Nanobody edits against an actinomycete SGNH hydrolase-type esterase domain

The target is an SGNH hydrolase-type esterase domain-containing protein from Actinomycetes.

Target sequence: MDSAHRESFDPDCIDDAVAAEWLSQLPWQRMVVVGDSVAEGVREPLDGYRNLGFADRIGEALAATRPGFAYRNLGVRGQRLAEIRSTQAAAALEFHPDVTMVVAGGNDVLVEAPDLERVRTELTELVTSFTARGIAVVTIGLFDLARSGLVPATYAEALAERMDQLDAITAEVATEAGAWHVDTHHHPRAADPAIYSSDRMHCNARGHAIAFAAIASSLAHLDV

Starting nanobody, numbered sequentially along the chain: EVQLVESGGGLVQPGGSLRLSCAASGRTSGFYFMGWYRQAPGKGRELVAGIKASRDTTGYADSVKGRFTISRDNAKNTLYLQMNSLRPEDTAVYYCAFKTPLSLLLSFPGAEYWGQGTLVTVSS

The two are predicted to dock like this:
Amino acid sequence: MDSAHRESFDPDCIDDAVAAEWLSQLPWQRMVVVGDSVAEGVREPLDGYRNLGFADRIGEALAATRPGFAYRNLGVRGQRLAEIRSTQAAAALEFHPDVTMVVAGGNDVLVEAPDLERVRTELTELVTSFTARGIAVVTIGLFDLARSGLVPATYAEALAERMDQLDAITAEVATEAGAWHVDTHHHPRAADPAIYSSDRMHCNARGHAIAFAAIASSLAHLDV
Amino acid sequence: EVQLVESGGGLVQPGGSLRLSCAASGRTSGFYFMGWYRQAPGKGRELVAGIKASRDTTGYADSVKGRFTISRDNAKNTLYLQMNSLRPEDTAVYYCAFKTPLSLLLSFPGAEYWGQGTLVTVSS
């Protein structure tokens, strides 16, 4: 069975070689990823799709055209922004990246009474800890799980509002810090139930493939 | 300013064949994906066959694999769908779509282009 056959057919996905070509003009030689389970690439495999998280696939695509490219993914499932800052940020800086991918905040808004002002402060501190040192930052929006039909109706509307607010805050923080936000939250497939794992929370391998294609397409147009 | 015009639809008996054409006009390059979709009455639009332009990689929905063949003629800016061994369940309006890399991130005019559709009816 061709393990990537369905992915190669999927119009929302791109070939790894195409992504590598699209990203070949970026000046980055050292990339680190920080964040939670989404950064880590937590996912269910899906027949016909490559079983690798989108951040790691971006790292591969950059490495494909850059001799000596260095990559680390520090993402850890379950972490909130404060924990990411306290446990990942120093190691990220010690890696001496010229670009950092930030995928965080989901766990901060999944609580009963999220403190969005705190989320903004924590995101700002995390992003500016890199940008103040001249390190490029890319922030990634979460898909739109709340509108997928997979979340119990009693919670769906509240969760949708929280995820919308998280994405808006992340985009604003990125703009203010001179970073780049990839708006996968509003992706045409963001609420498609077929991109999510059976846990009704994390993307499956198709969701990661779609995110990979969207991020590669977005980054291909950066003027760095 | 790309316009897509489908042709080749019609009424055909089960087991018959049709060849659909999608003529693209306007001056565009840089499409990532070109494909045929179909929509049966009361159903959603589904992808039937596609070509990814960078390596001319073709793919097919399981329901049509082995019966349909997608191809393109770059000199004529035309996408084709050869449909063989047609079945009543293939009855649908068939649409072609040409998608740019921007369609991988956002949905808006200019990210992708769609034709008006051509009706295929498979009936005895």

All structures and binding effects described here are computed, and none has been measured.

The first variant is Leu106Thr, in the binder's CDR3, where the leucine only grazes target Pro188. For this variant, the predicted strength of binding grows, and it becomes the baseline. Thr106 grazes the same proline, so the contacts do not explain the gain. A small polar side chain may simply suit this lightly engaged position.

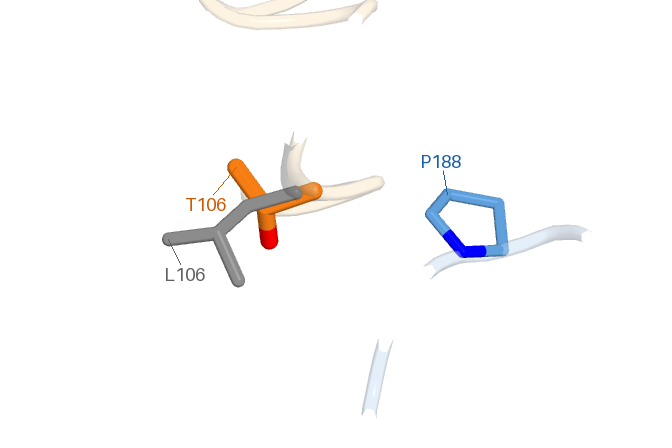
Leu106Thr beside target Pro188, with the old side chain in gray, the new one in orange and target residues in blue. Here and below, any dashes link polar atoms that lie close in one sampled model; the discussion ignores those that don't recur across predictions.

Pro101Leu/Leu104Asn changes two CDR3 residues. Pro101 rests on target Trp22 and makes a backbone hydrogen bond to Ser217. Leu104 lies against target Asp12, Ile14, Trp22 and Ser217, with a backbone hydrogen bond to His187. Introducing the pair is predicted to lower binding to the target, so the baseline stays. The pose shifts: Leu101 keeps Trp22, binder Leu102 takes over the bond to Ser217, and Asn104 trades all the leucine's partners for target His221. Binder Lys99 also comes near the like charge of target Arg189. Lost hydrophobic packing and a more flexible loop are both plausible causes.

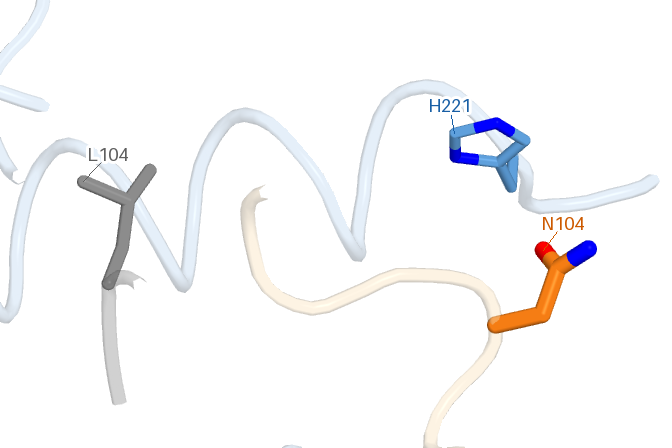
Leu104Asn near target His221, with the old binder laid onto the new pose.

Leu104Phe alters only the leucine that sits among target Asp12, Ile14, Trp22 and Ser217. Its predicted affinity is lower than the baseline's, and the edit is dropped. Phe104 keeps the backbone bond to His187 and most of the packing, gaining Ala213 but losing Ile14. A flat ring probably fits this site less well than a branched aliphatic chain, even though both are hydrophobic.

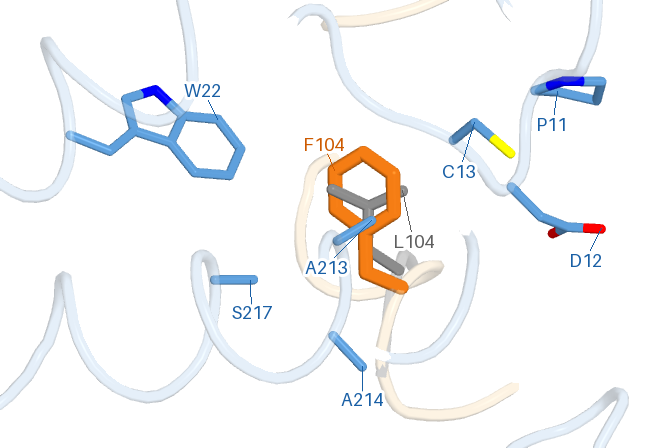
Leu104Phe among target Pro11, Asp12, Cys13, Trp22, Ala213, Ala214 and Ser217.

Lys52Arg is in CDR2, where the lysine hydrogen-bonds to the backbone of target Glu7, Ser8, Asp10 and Cys13. The modelled strength of binding shrinks sharply, and the baseline is unchanged. Arg52 keeps these bonds except the one to Glu7, but the pose moves. Binder Leu104 loses Asp12 and Ile14, and Pro101 gives up its bond to Ser217, while Leu102 and Ser103 pick up target contacts. In this background, the bulkier cation seems to be accommodated at the expense of CDR3's seating.

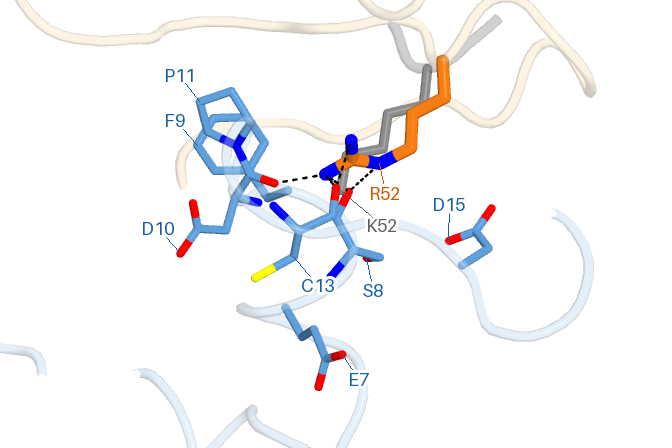
Lys52Arg with target Glu7, Ser8, Phe9, Asp10, Pro11, Cys13 and Asp15.

Tyr32Phe/Leu104Ile pairs a CDR1 edit with one in CDR3. Tyr32 hydrogen-bonds to the backbone of target Pro11 and leans on Pro11 and Ile14, while Leu104 occupies its site by Trp22. Introducing these edits is expected to lower binding greatly, and neither is kept. No reliable pose emerges. Phenylalanine lacks the tyrosine's hydroxyl, and isoleucine branches closer to the backbone than leucine does, so either could be responsible.

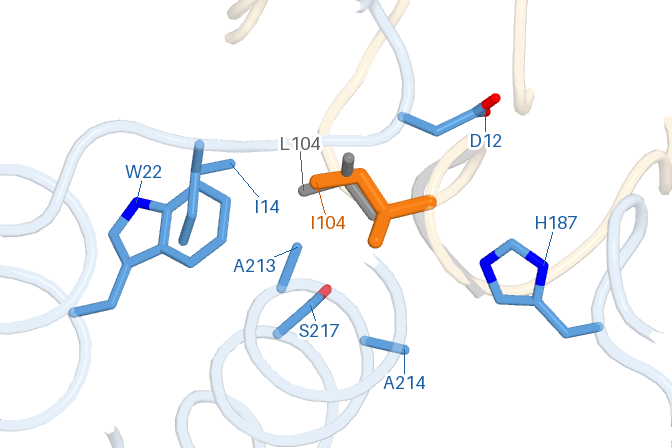
Leu104Ile with target Asp12, Ile14, Trp22, His187, Ala213, Ala214 and Ser217.

Ser54Val replaces a CDR2 serine that brushes target Asp15 and Val18. Predicted affinity is similar to the baseline's, and the serine stays. Val54 does settle against Val18, but this small hydrophobic contact apparently adds little.

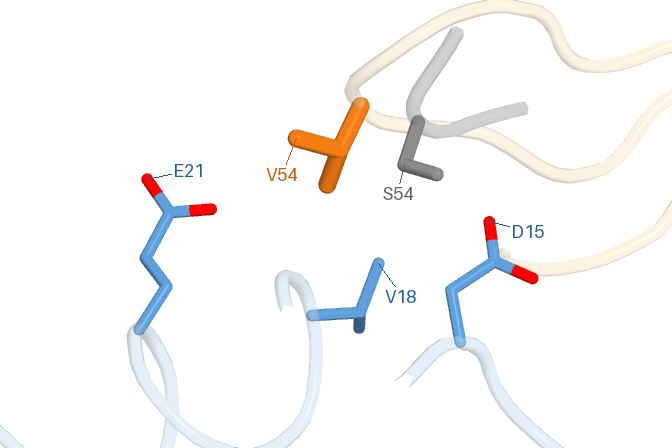
Ser54Val near target Asp15, Val18 and Glu21.

Lys52Arg/Phe108Gly changes the lysine that binds the backbone of target Glu7, Ser8, Asp10 and Cys13, along with a CDR3 phenylalanine that has no lasting target contact. For this variant, the computed strength of binding grows, and both edits enter the baseline. Arg52 again bonds to Ser8, Asp10 and Cys13, and Gly108 stays clear of the target. Binder Lys99 now meets Pro11, and Leu105 reaches Ser217. Since Lys52Arg alone does far worse on the same baseline, Phe108Gly makes the difference when arginine is present. It perhaps frees CDR3 to stay seated, although its effect alongside lysine is untested.

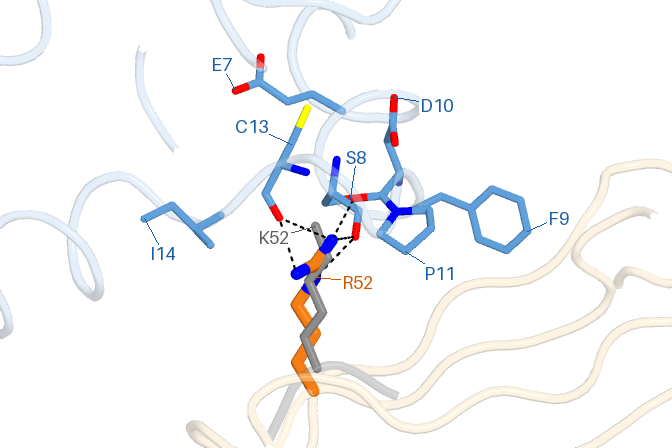
Lys52Arg with target Glu7, Ser8, Phe9, Asp10, Pro11, Cys13 and Ile14.

Leu102Arg/Leu105Val edits two CDR3 leucines. Leu102 skims target Ser217, and Leu105 covers Ala214, Ser217 and Ser218 on a target helix. Introducing them is predicted to leave binding essentially intact, and the baseline is retained. Arg102 skims Ser217 just as lightly, and Val105 holds only Ala214. This suggests that position 102 has room for a charge and that covering the two serines matters little.

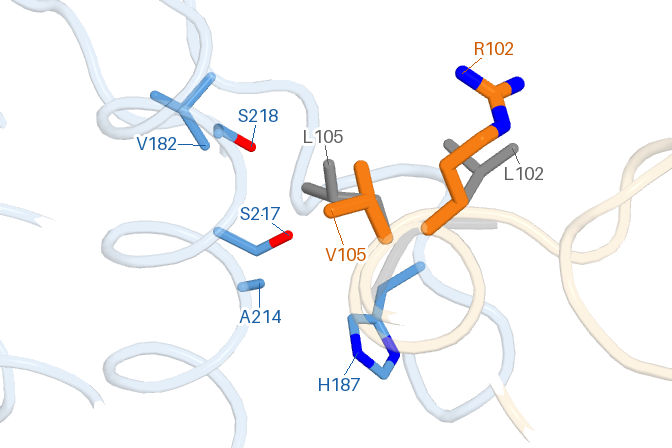
Leu102Arg and Leu105Val near target Val182, His187, Ala214, Ser217 and Ser218.

Lys99Pro/Leu104Gly also falls within CDR3. Lys99 rests on target Pro11, and Leu104 in this baseline touches Asp12, Ile14, Trp22, Ala213 and Ser217. Modelled affinity is far lower than the baseline's, and the variant is set aside. The binder cannot be placed with confidence. Glycine removes the side chain that fills the site, and proline may distort the base of the loop, but the two effects cannot be separated.

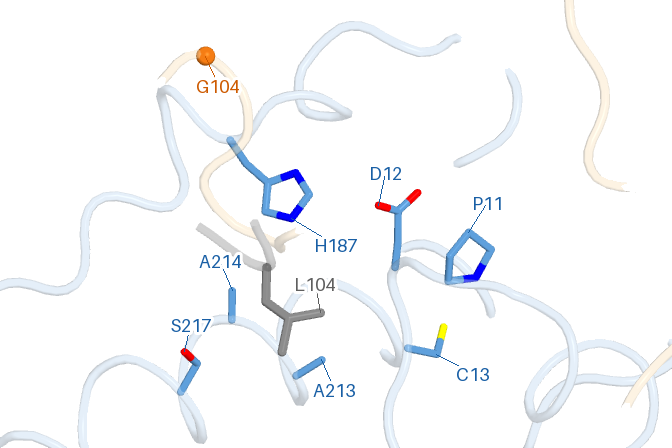
Leu104Gly near target Pro11, Asp12, Cys13, His187, Ala213, Ala214 and Ser217, with the variant laid onto the earlier design's pose.

Arg55Ser shortens a CDR2 residue in glancing contact with target Ala17. The predicted strength of binding persists at about the same level, and the edit is not adopted. Ser55 has an equally faint contact with Asp15. The arginine's charge therefore seems to contribute little, despite the acidic residue nearby.

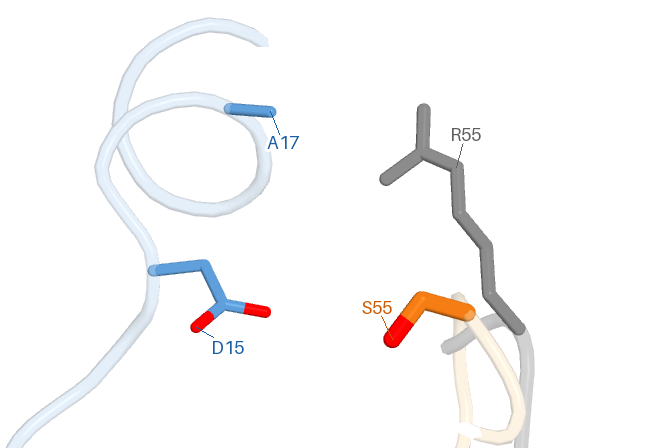
Arg55Ser beside target Asp15 and Ala17.

Leu104Glu/Leu105Lys puts charges on adjacent CDR3 positions. Leu104 sits among target Asp12, Ile14, Trp22, Ala213 and Ser217, and Leu105 lies along Ala214, Ser217 and Ser218. Introducing the pair is expected to lower binding steeply, leaving the baseline as it is. There is no dependable pose to inspect. Burying charges against a largely nonpolar surface is likely costly, and a glutamate at 104 would also face the like charge of Asp12.

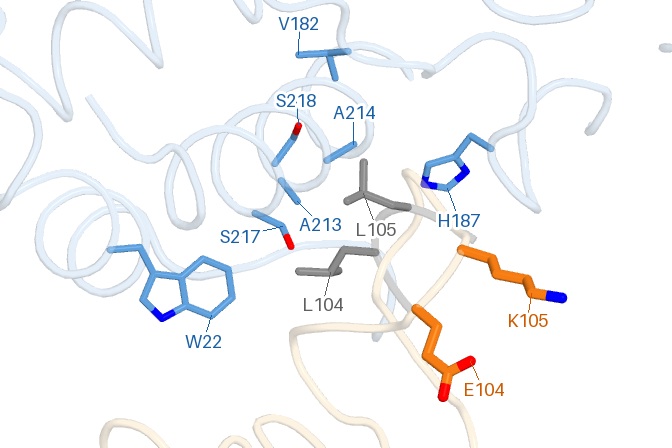
Leu104Glu and Leu105Lys near target Trp22, Val182, His187, Ala213, Ala214, Ser217 and Ser218, with the variant laid onto the earlier design's pose.

Gly59Ile adds a side chain in CDR2, where the glycine hardly reaches target Phe9. Predicted affinity is much lower than the baseline's, so the glycine remains. Ile59 presses against Phe9, and binder Arg52 gains contacts with Glu7 and Ser8 and a salt bridge to Asp15. However, framework Leu47 loses target Pro11, and Leu105 loses Ser217. The added bulk may wedge the surfaces out of their close fit, at a cost the new contacts do not repay.

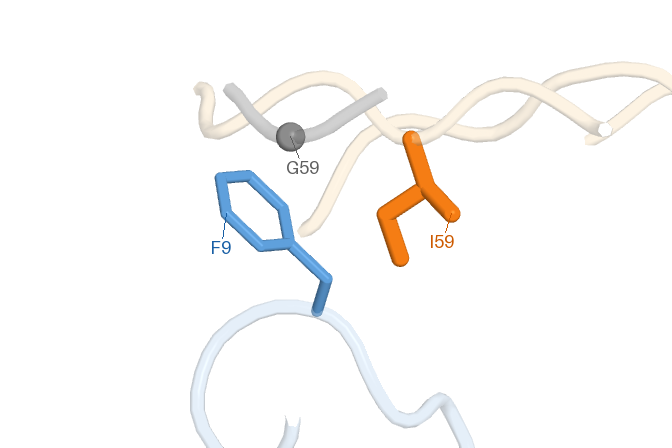
Gly59Ile next to target Phe9.

Lys99Arg/Leu105Val/Glu112Val makes three edits in CDR3. Lys99 touches target Pro11, Leu105 spans Ala214, Ser217 and Ser218, and Glu112 has no consistent target partner. For this variant, the computed strength of binding grows, and it becomes the baseline. Arg99 keeps the packing on Pro11 and adds a hydrogen bond to its backbone and a salt bridge to Asp12. Val105 touches only Ala214, and Val112 makes no steady contact. The arginine's new bonds are a plausible source of the gain, as is the loss of a negative charge against an acidic target, but no variant isolates either edit.

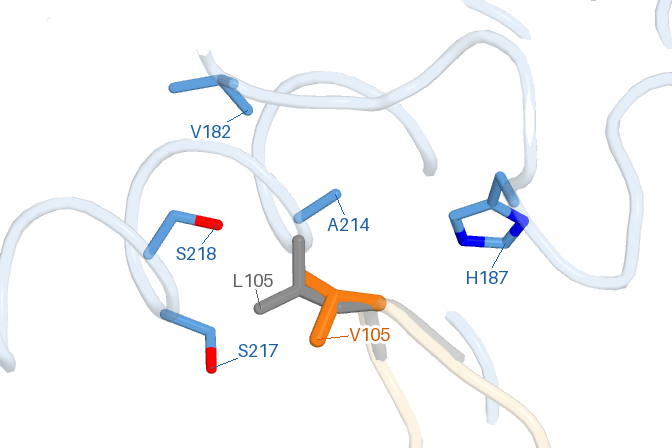
Leu105Val near target Val182, His187, Ala214, Ser217 and Ser218.

Leu104Gln exchanges the leucine that contacts target Asp12, Ile14, Trp22, Ala213 and Ser217 and bonds through its backbone to His187. Introducing it is predicted to lower binding drastically, and the leucine is kept. The binder adopts a different pose, in which Gln104 has no stable target contact. A polar amide of roughly similar size evidently cannot stand in for leucine, which suggests that hydrophobic packing here anchors the pose.

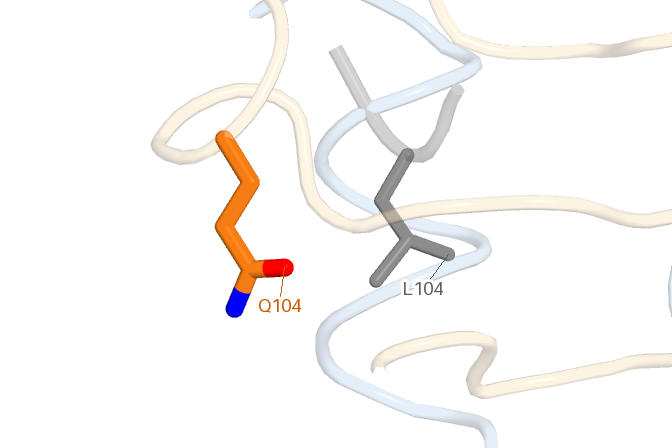
Leu104Gln, with the old binder laid onto the new pose.

The best design overall carries Lys52Arg/Lys99Arg/Leu105Val/Leu106Thr/Phe108Gly/Glu112Val. It is predicted to bind far better than the starting nanobody, and its interface is modelled with confidence.

Final sequence: EVQLVESGGGLVQPGGSLRLSCAASGRTSGFYFMGWYRQAPGKGRELVAGIRASRDTTGYADSVKGRFTISRDNAKNTLYLQMNSLRPEDTAVYYCAFRTPLSLVTSGPGAVYWGQGTLVTVSS

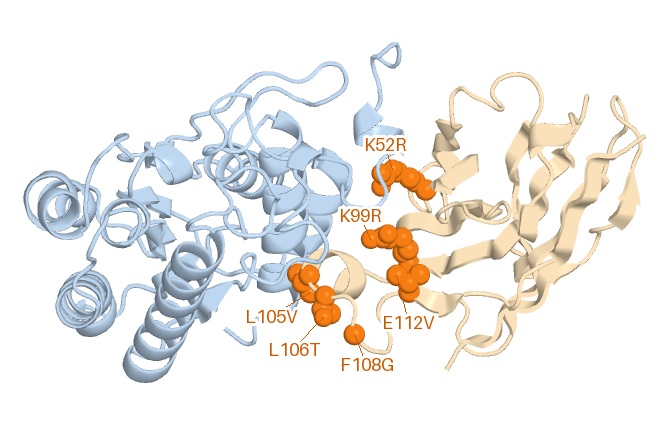
The whole final complex, with the target in pale blue, the binder in pale orange and side chains that differ from the start as orange spheres.

The predictions favor a binder that holds two neighboring parts of this target. One is the mostly hydrophobic site around target Ile14, Trp22 and Ala213, which takes leucine at binder position 104, with a backbone bond to target His187. Binder Pro101 flanks it on Trp22 and Ser217, and a modest aliphatic residue at 105 is enough to cover Ala214.

The other is the target stretch from Ser8 to Ile14, which suits hydrogen-bond donors, positive charge and packing around Pro11. Binder Tyr32 and Arg99 bond to the Pro11 backbone, Arg99 also pairs with Asp12, and Phe33 and Leu47 supply nonpolar contact. Position 52 offers a cation to the target backbone, with arginine favored only in the company of Gly108.

Binder positions 54, 55 and 102 tolerate the edits tried, and threonine is preferred to leucine at 106. The predictions argue against bulk at 59, charges at 104 and 105 together, and replacing Leu104, since every variant that does so fares worse.